Minibinder design against YedF from Carboxydothermus islandicus

The target is the sulfurtransferase-like selenium metabolism protein YedF, or possibly one domain of it: MFSLAEIYENVIIYIKEYYKRVMDVDIHDLASKLAPFFESKSEIAGTVLFIQGESLGRGDEELGKILMKNFLTTLAGNDELPEALLFVNSGVKLVVEGSSVLGPLKILEEKGVYLGACGTCLDYFKLKDKVVAGEITNMGNIVSYLTKSLKVISL

The starting binder is a 77-residue design with three helices: DLSKYGLSEEVKREFRRIKRKLYRLSRGKLSEEEGRAVVEEAEAVILMVLAEIKERMGREALHEGFREVIRELFESQ

Here is the predicted structure of the unmutated complex.
């Protein structure tokens, strides 16, 4: 079983040698060498979570907020992570200053999960200047994720 | 922090994908063969990032760019 330290050592050494080789190559030559690695990855693939509100589920709003925090905390510890979390409507409040879920969201972002919050929604709530996790995005990008992903889970 | 390099949306997406794969590898959830494949993919993504850094910021940015890419992939996990 590989440790993170062993992975770091092996990858760093190998890439440093390749980096020396790349210093003199232009981007067109490099693109042709790399095309086989990215040929099957030209589309957005994986699972996208579409988060439409602050509260997980329908019914009691306070319980729903507790469940959302539990869900995101648990998700941040999972071995397999979704490609993206997209926040619309009142869900954009989850990524702003004061949110109780900023901890798990920042962990997800650090691990490579895209966090995109609807700019129109943030404007409506006057929260654009308070975003502290992820990035502000637009409906075009959100639609792209929702229509091109392998799986969308709406929450 | 790679935001200063102005990477394309496609390259940023691939960089996030490899971060997730490296996280899975670090958890011991991959076979040795699967782990070797992730390492090869990481190499390809790193070179793609460096190529865009070179294109946008010039060759003199590559040394610092490489250090920041490695930090993002391995030292923030």
């Amino acid at each position: 079983m590989f440790s993170l330290a062993e992975i770091y050592e092996n990858v760093i050494i190998y890439i440093k040698e390749y980096y020396k080789r790349v210093m003199d190559v232009d981007i067109h030559d490099l693109a042709s060498k790399l095309a086989p690695f990215f040929e099957s990855k030209s589309e957005i693939a994986g699972t996208v979570l579409f988060i439409q509100g602050e509260s997980l589920g329908r019914g009691d709003e306070e319980l729903g907020k507790i469940l959302m925090k539990n869900f995101l905390t648990t998700l941040a510890g999972n071995d397999e992570l979704p490609e993206a979390l997209l926040f619309v409507n009142s869900g954009v409040k989850l990524v702003v200053e004061g949110s109780s879920v900023l901890g798990p969201l920042k962990i997800l972002e650090e691990k490579g999960v895209y966090l995109g919050a609807c700019g129109t929604c943030l404007d409506y709530f006057k929260l654009k200047d308070k975003v502290v996790a992820g990035e502000i995005t637009n409906m075009g990008n959100i639609v792209s994720y929702l229509t091109k992903s392998l799986k969308v889970i709406s929450l | 922090d790679l935001s200063k390099y102005g990477l394309s949306e496609e390259v940023k997406r691939e960089f996030r994908r490899i971060k997730r794969k490296l996280y899975r590898l670090s958890r011991g959830k991959l076979s040795e063969e699967e782990g070797r494949a992730v390492v090869e993919e990481a190499e390809a993504v790193i070179l793609m990032v460096l190529a865009e850094i070179k294109e946008r910021m010039g060759r003199e940015a590559l040394h610092e760019g490489f250090r920041e890419v490695i930090r993002e992939l391995f030292e923030s996990q």

The site has two parts. Binder helix 1 runs along a polar surface made largely of target loops, including D79, E80, E83 and the stretch from E110 to G112. Binder helices 2 and 3 meet the target's N-terminal helices, which present aromatic and aliphatic side chains such as Y8, I15, Y18, L34, F37 and F38.

The structures and binding effects described here are computed, so treat them as plausible guesses rather than measurements. Each variant is built on, and compared with, the best design so far, called the template. Substitutions are always in the binder.

Variant 1. Think of L22Y, in helix 1, as a neutral substitution for predicted binding. The leucine only grazes target I7, whereas the tyrosine rests against target L4. Small gains appear elsewhere, including a hydrogen bond from binder H63 to target Y19. The position seems to have room for a ring but little to gain from one. The starting design remains the template.

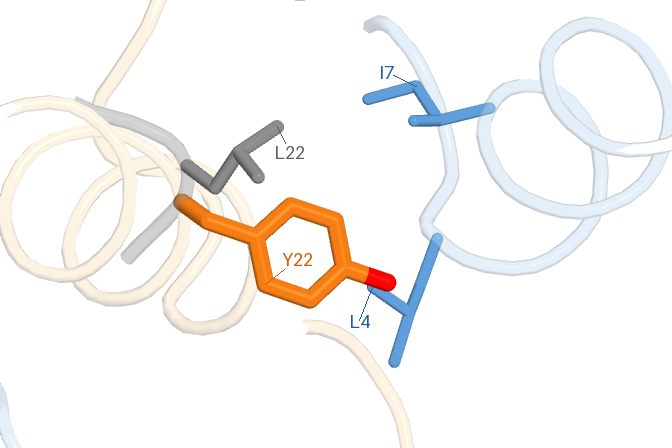
L22Y beside target L4 and I7, with the old side chain in gray, the new one in orange and target residues in blue. Dashes in these pictures mark polar contacts in a single prediction; some don't hold up in repeat predictions, and the text doesn't count them.

Variant 2. My guess from the predictions is that E43D/I70V strengthens binding. In helix 2, the original glutamate lies against target Y14 and I15. The shorter aspartate instead hydrogen-bonds to target Y18 and forms a salt bridge with target R21, giving its carboxylate polar partners. Binder I46 and L47 also settle against Y18 and R21 respectively, though L47 leaves target L34. In helix 3, the valine keeps the isoleucine's contact with target Y8 but loses target I12 in this model. The aspartate offers the more obvious explanation, but the two substitutions arrive together and neither can take the credit. Both enter the template.

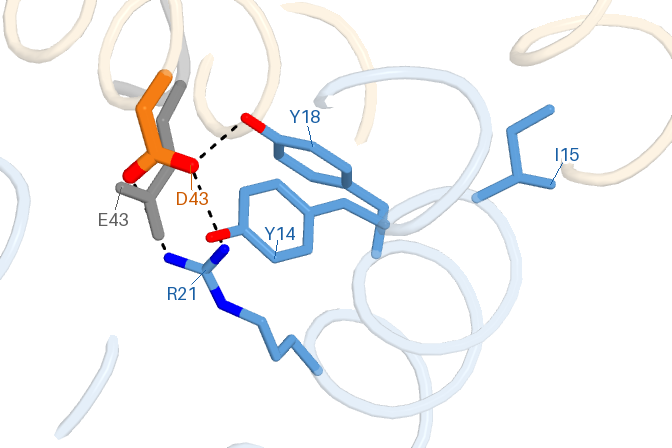
E43D with target Y14, I15, Y18 and R21.

Variant 3. Introducing E75Q near the end of helix 3 leaves predicted affinity about the same. The glutamate leans on target Y8 and hydrogen-bonds to it, while the glutamine hardly reaches it. That bond apparently adds little, as is common where water can replace a polar partner. The template keeps E75.

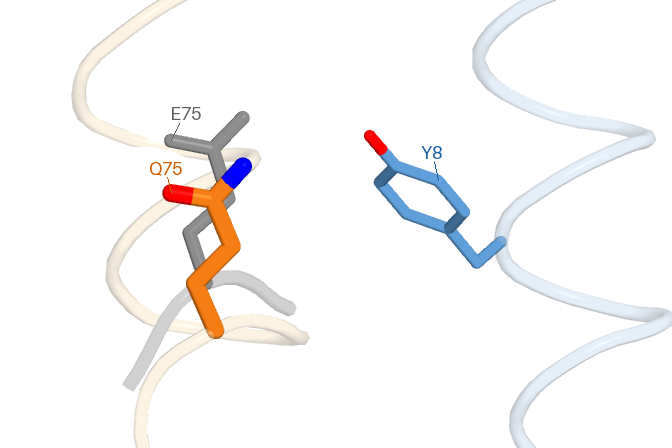
E75Q next to target Y8.

Variant 4. Think of E14L, in helix 1, as an upgrade to predicted binding. The glutamate forms a salt bridge with target K41, and the leucine gives this up to sit against target F38. Covering an aromatic ring with a nonpolar side chain probably pays better than an ion pair that must compete with water. This is the only substitution in the variant, so the gain can be assigned to it. L14 joins the template.

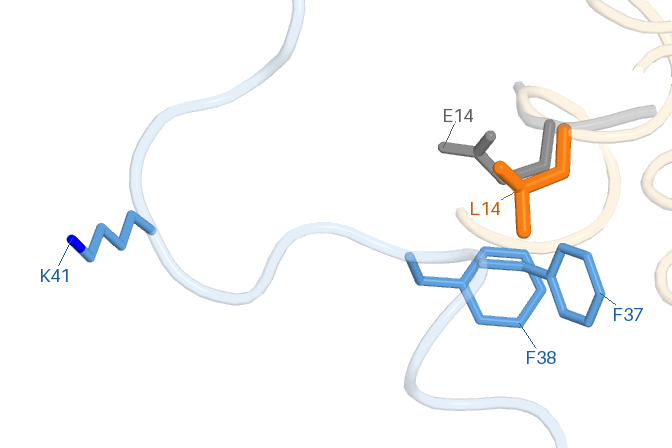
E14L with target F37, F38 and K41.

Variant 5. My guess is that L25E, in helix 1, leaves binding essentially unchanged. The leucine touches target F2 and I7, and the glutamate lies against target L4 instead. Binder Y23 also gains a hydrogen bond to the backbone of target G77, and binder H63 draws closer to target Y19. Tolerance of a charge suggests that position 25 is partly exposed, though those gains could be masking a small loss. The template keeps L25.

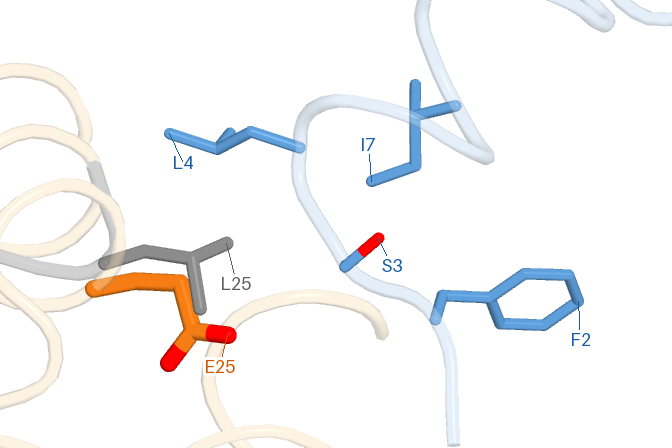
L25E alongside target F2, S3, L4 and I7.

Variant 6. Introducing R36A/L47I into helix 2 makes no clear difference to computed affinity. Alanine at 36 still touches target F2, so that contact does not seem to need a long, charged side chain. Isoleucine at 47 retains target Y18 and R21 but loses the leucine's reach to target L30, and binder E55 leaves target I27. The pair is tolerated, and neither substitution is carried forward.

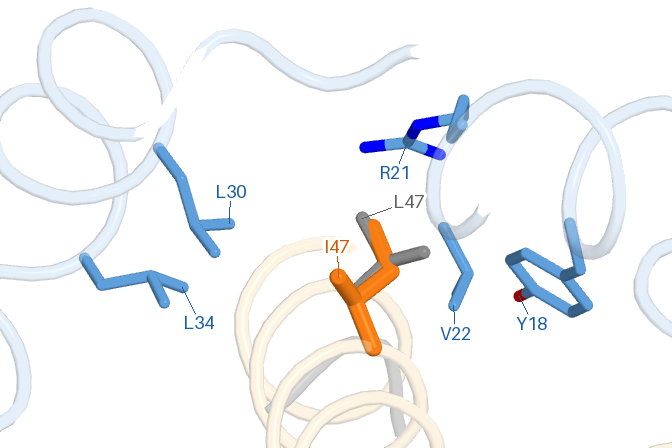
L47I among target Y18, R21, V22, L30 and L34.

Variant 7. Think of K19N/M48F as a large downgrade to predicted binding. In helix 1, the lysine hydrogen-bonds to the backbone of target E110. The shorter asparagine stays against target G112 but loses that bond. In helix 2, the methionine lies against target L34 and F38, whereas the phenylalanine shifts to L30 and L34, abandoning F38. Binder E55 again leaves target I27. The cost could come from the missing bond, from a rigid ring fitting less well than a flexible methionine, or from both. The template keeps K19 and M48.

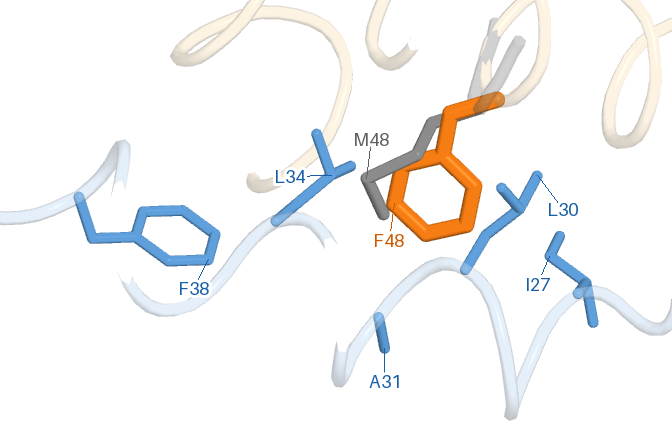
M48F with target I27, L30, A31, L34 and F38.

Variant 8. My guess from the models is that R17W, in helix 1, strengthens binding greatly. The arginine only brushes target F37 and I44, while the tryptophan spreads across target F38, K41, E43 and I44. Its broad indole ring suits a patch made of nonpolar residues and the hydrocarbon portions of charged ones. Binder L14 now reaches target I44 too, and binder E41 forms a salt bridge with target K41. Some contacts from binder L22, L25 and S26 to the target's N-terminus disappear, but filling this underused patch appears to outweigh them. W17 joins the template.

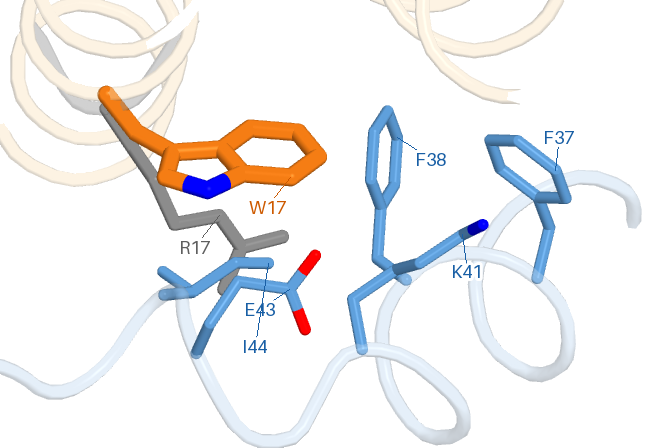
R17W with target F37, F38, K41, E43 and I44.

Variant 9. Introducing R24K into helix 1 leaves predicted affinity where it is. The arginine both lies against target E80 and forms a salt bridge with it, and the lysine preserves only the bridge. Either positive side chain appears adequate beside this acidic loop. The template keeps R24.

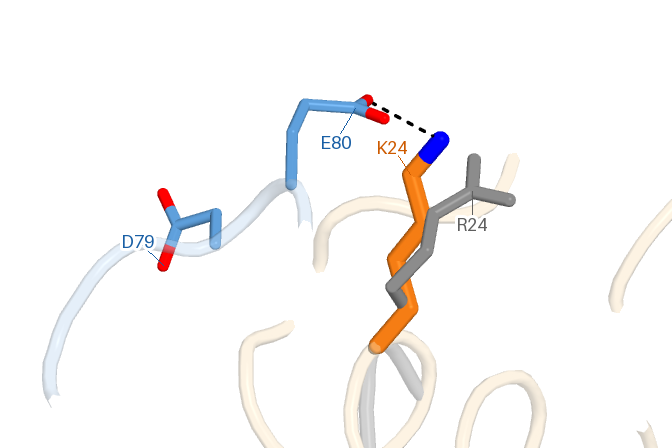
R24K near target D79 and E80.

Variant 10. Think of A51E, in helix 2, as a downgrade to predicted binding. The alanine sits just at the edge of contact with target V22, I27 and L30. The glutamate reaches target I27, H28 and A31 and hydrogen-bonds to H28. Meanwhile, binder W17 loses target K41, and binder L22 and V39 lose their contacts with target L4 and F2. Placing a larger, charged group in these mostly nonpolar surroundings may shift the binder at a cost the new contacts cannot repay. The template keeps A51.

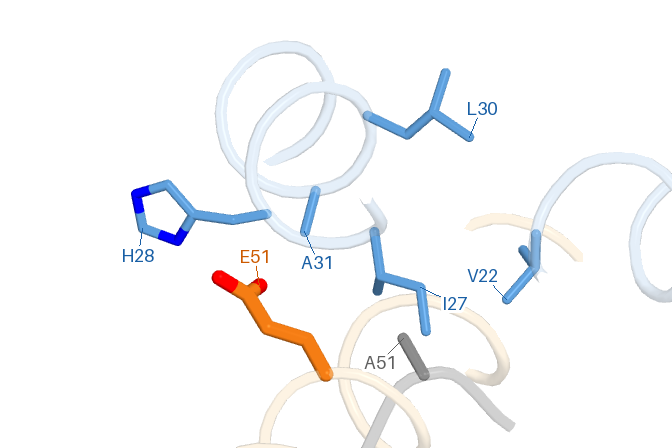
A51E with target V22, I27, H28, L30 and A31.

Variant 11. My guess is that R20N, in helix 1, weakens binding severely. The arginine lies along target E83 and G112 and donates a hydrogen bond to the G112 backbone. The asparagine makes only glancing contact with target L81, K111 and G112. The neighbouring residues rearrange too, with binder L14 leaving target I44 and binder W17 leaving target E43. Asparagine can donate hydrogen bonds, but is probably too short to make this one. The template keeps R20.

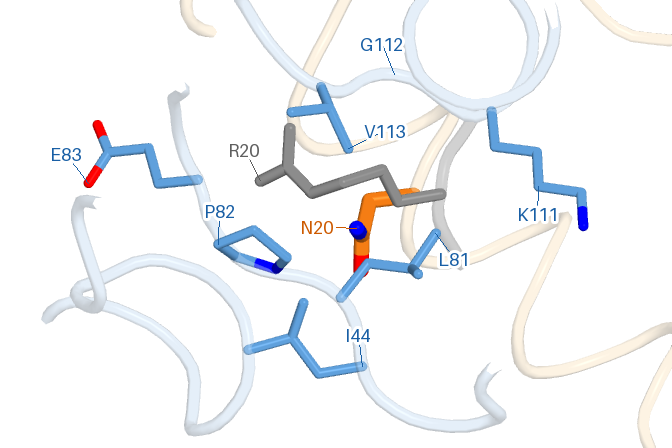
R20N with target I44, L81, E83 and K111 to V113.

Variant 12. Introducing Y23H/F66M has little effect on computed affinity. In helix 1, the histidine reproduces the tyrosine's hydrogen bond to the backbone of target N78 and its contacts with target D79, L81 and K111, losing only the bond to K111. In helix 3, the methionine keeps target I15, Y18 and Y19 but gives up V11. Each replacement preserves much of the original chemistry, which likely explains the tolerance. Neither enters the template.

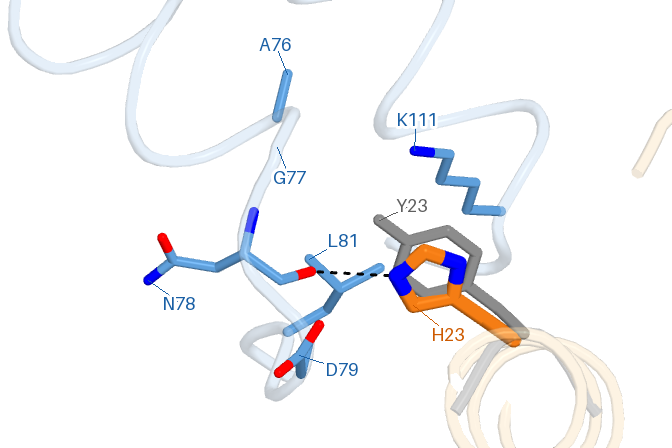
Y23H with target N78, D79, L81 and K111.

Variant 13. Think of R20M as a major downgrade to predicted binding. The methionine touches target V113 but loses the arginine's contacts with target E83 and G112, including the backbone hydrogen bond. Binder W17 slips from target F38 and E43 toward F37, and binder L14 loses target I44. Since a short polar side chain and a long nonpolar one both fare badly, position 20 seems to need reach combined with a hydrogen-bond donor, perhaps helped by positive charge near E83. R20 stays.

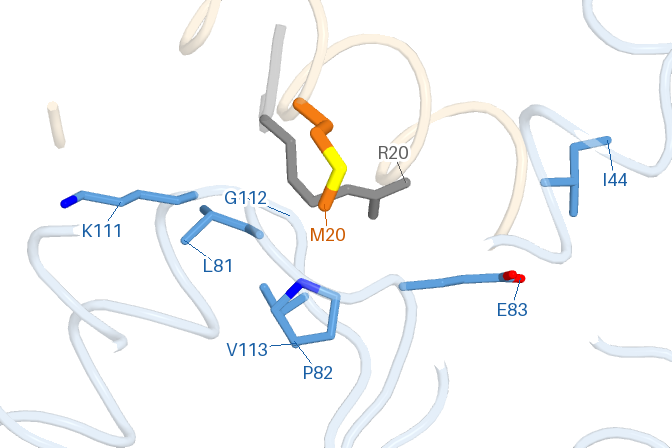
R20M with target I44, L81, E83 and K111 to V113.

Variant 14. My guess is that R27A, in helix 1, weakens binding. The arginine rests on target D79 and forms a salt bridge with it, while the alanine makes no lasting contact with the target. No other contact change is evident, so the lost interaction is the likely cause. Binder K29 also pairs with D79 in the template, but apparently cannot make up for the loss. R27 stays.

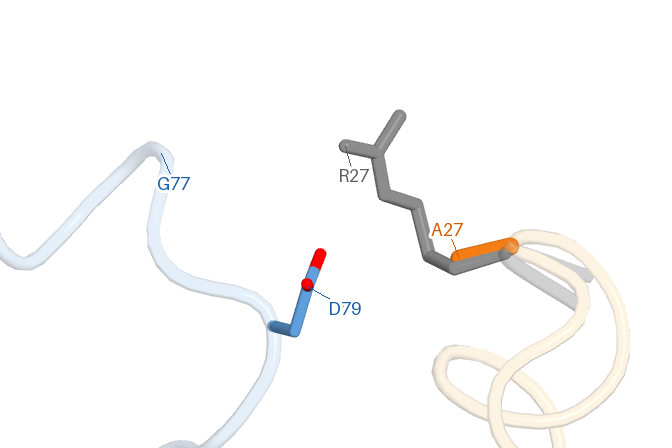
R27A near target G77 and D79.

Variant 15. Introducing R20H/D43E sharply lowers predicted affinity, and the model no longer places the binder reliably, so there are no new contacts to interpret. The substitutions remove the arginine that bonds to target G112 and the aspartate that engages target Y18 and R21. Histidine's limited reach would fit the earlier results at position 20, and the starting design does dock with glutamate at 43. That makes R20H the likelier cause, although this variant cannot separate them. The template is unchanged.

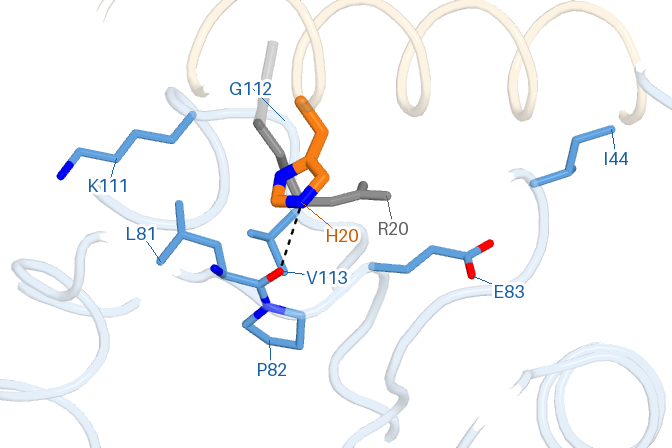
Position 20, the site of R20H, with target L81, E83 and G112 among the surrounding residues.

Variant 16. Think of W17I/R24Y, both in helix 1, as a large downgrade to predicted binding. Of the tryptophan's partners, the isoleucine keeps only target F38. The tyrosine trades the salt bridge with target E80 for contacts and backbone hydrogen bonds with target I44 and L81. Salt bridges from binder R13 to target E83 and from binder K21 to target E43 also vanish. Losing the indole is a plausible cost given variant 8, but losing the charge at 24 may contribute as well. Neither substitution is kept.

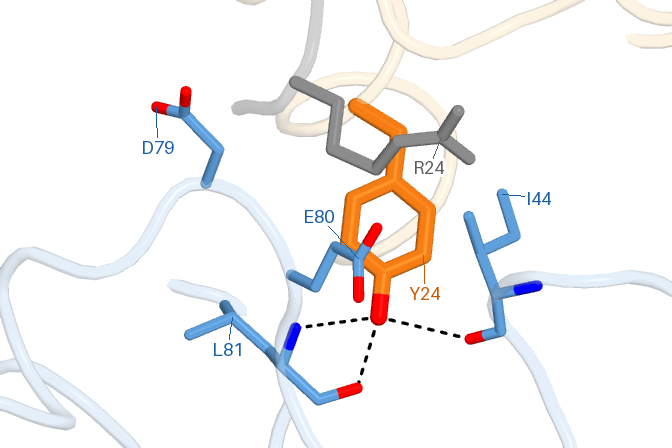
R24Y with target I44, D79, E80 and L81.

Variant 17. My guess is that H63V, in helix 3, leaves binding about the same. The histidine only skims target Y19, and the valine sits more firmly against it. Binder E55 also comes close to the like-charged target D26, which could offset a small gain. The template keeps H63.

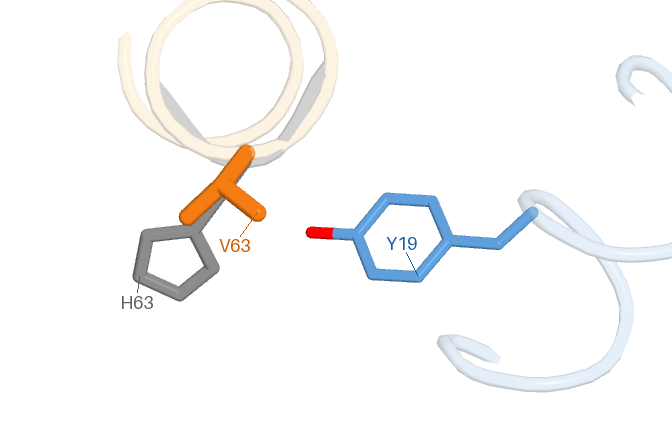
H63V next to target Y19.

The best design overall is variant 8, which carries E14L/R17W/E43D/I70V. It is predicted to bind far better than the starting design, and its interface is modelled with confidence: DLSKYGLSEEVKRLFRWIKRKLYRLSRGKLSEEEGRAVVEEADAVILMVLAEIKERMGREALHEGFREVVRELFESQ

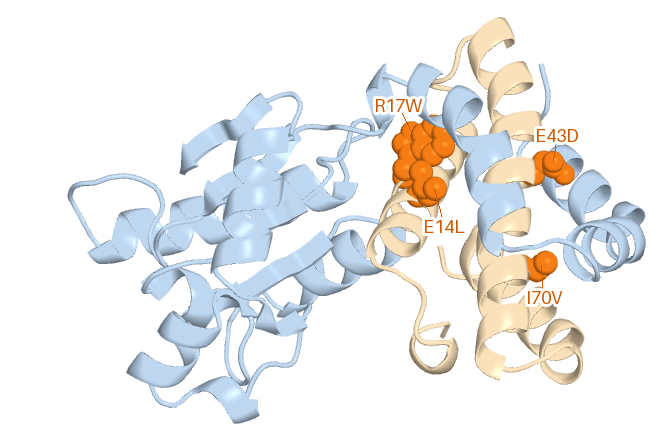
The final complex, with the target in pale blue, the binder in pale orange and side chains that differ from the start as orange spheres.

Against this target, the predictions favor nonpolar coverage of the patch around target F38 and I44, supplied by a leucine at binder position 14 and a broad tryptophan ring at 17. Along the target's loops they favor long, basic side chains. Binder R20, reaching the backbone of target G112, is the clearest requirement, and binder R27 contributes at target D79. Either arginine or lysine serves at 24, opposite target E80.

With less certainty, because the evidence comes from paired substitutions, the predictions favor keeping binder K19 for the backbone of target E110, M48 for target L34 and F38, D43 for target Y18 and R21, and V70 beside target Y8. Binder positions 22, 23, 25, 36, 47, 63, 66 and 75 accept the replacements tried without a clear gain. The things to avoid are short or purely nonpolar side chains at 20, truncation at 27, a glutamate in place of the small A51, and new contacts that come at the expense of those made by W17 and R20.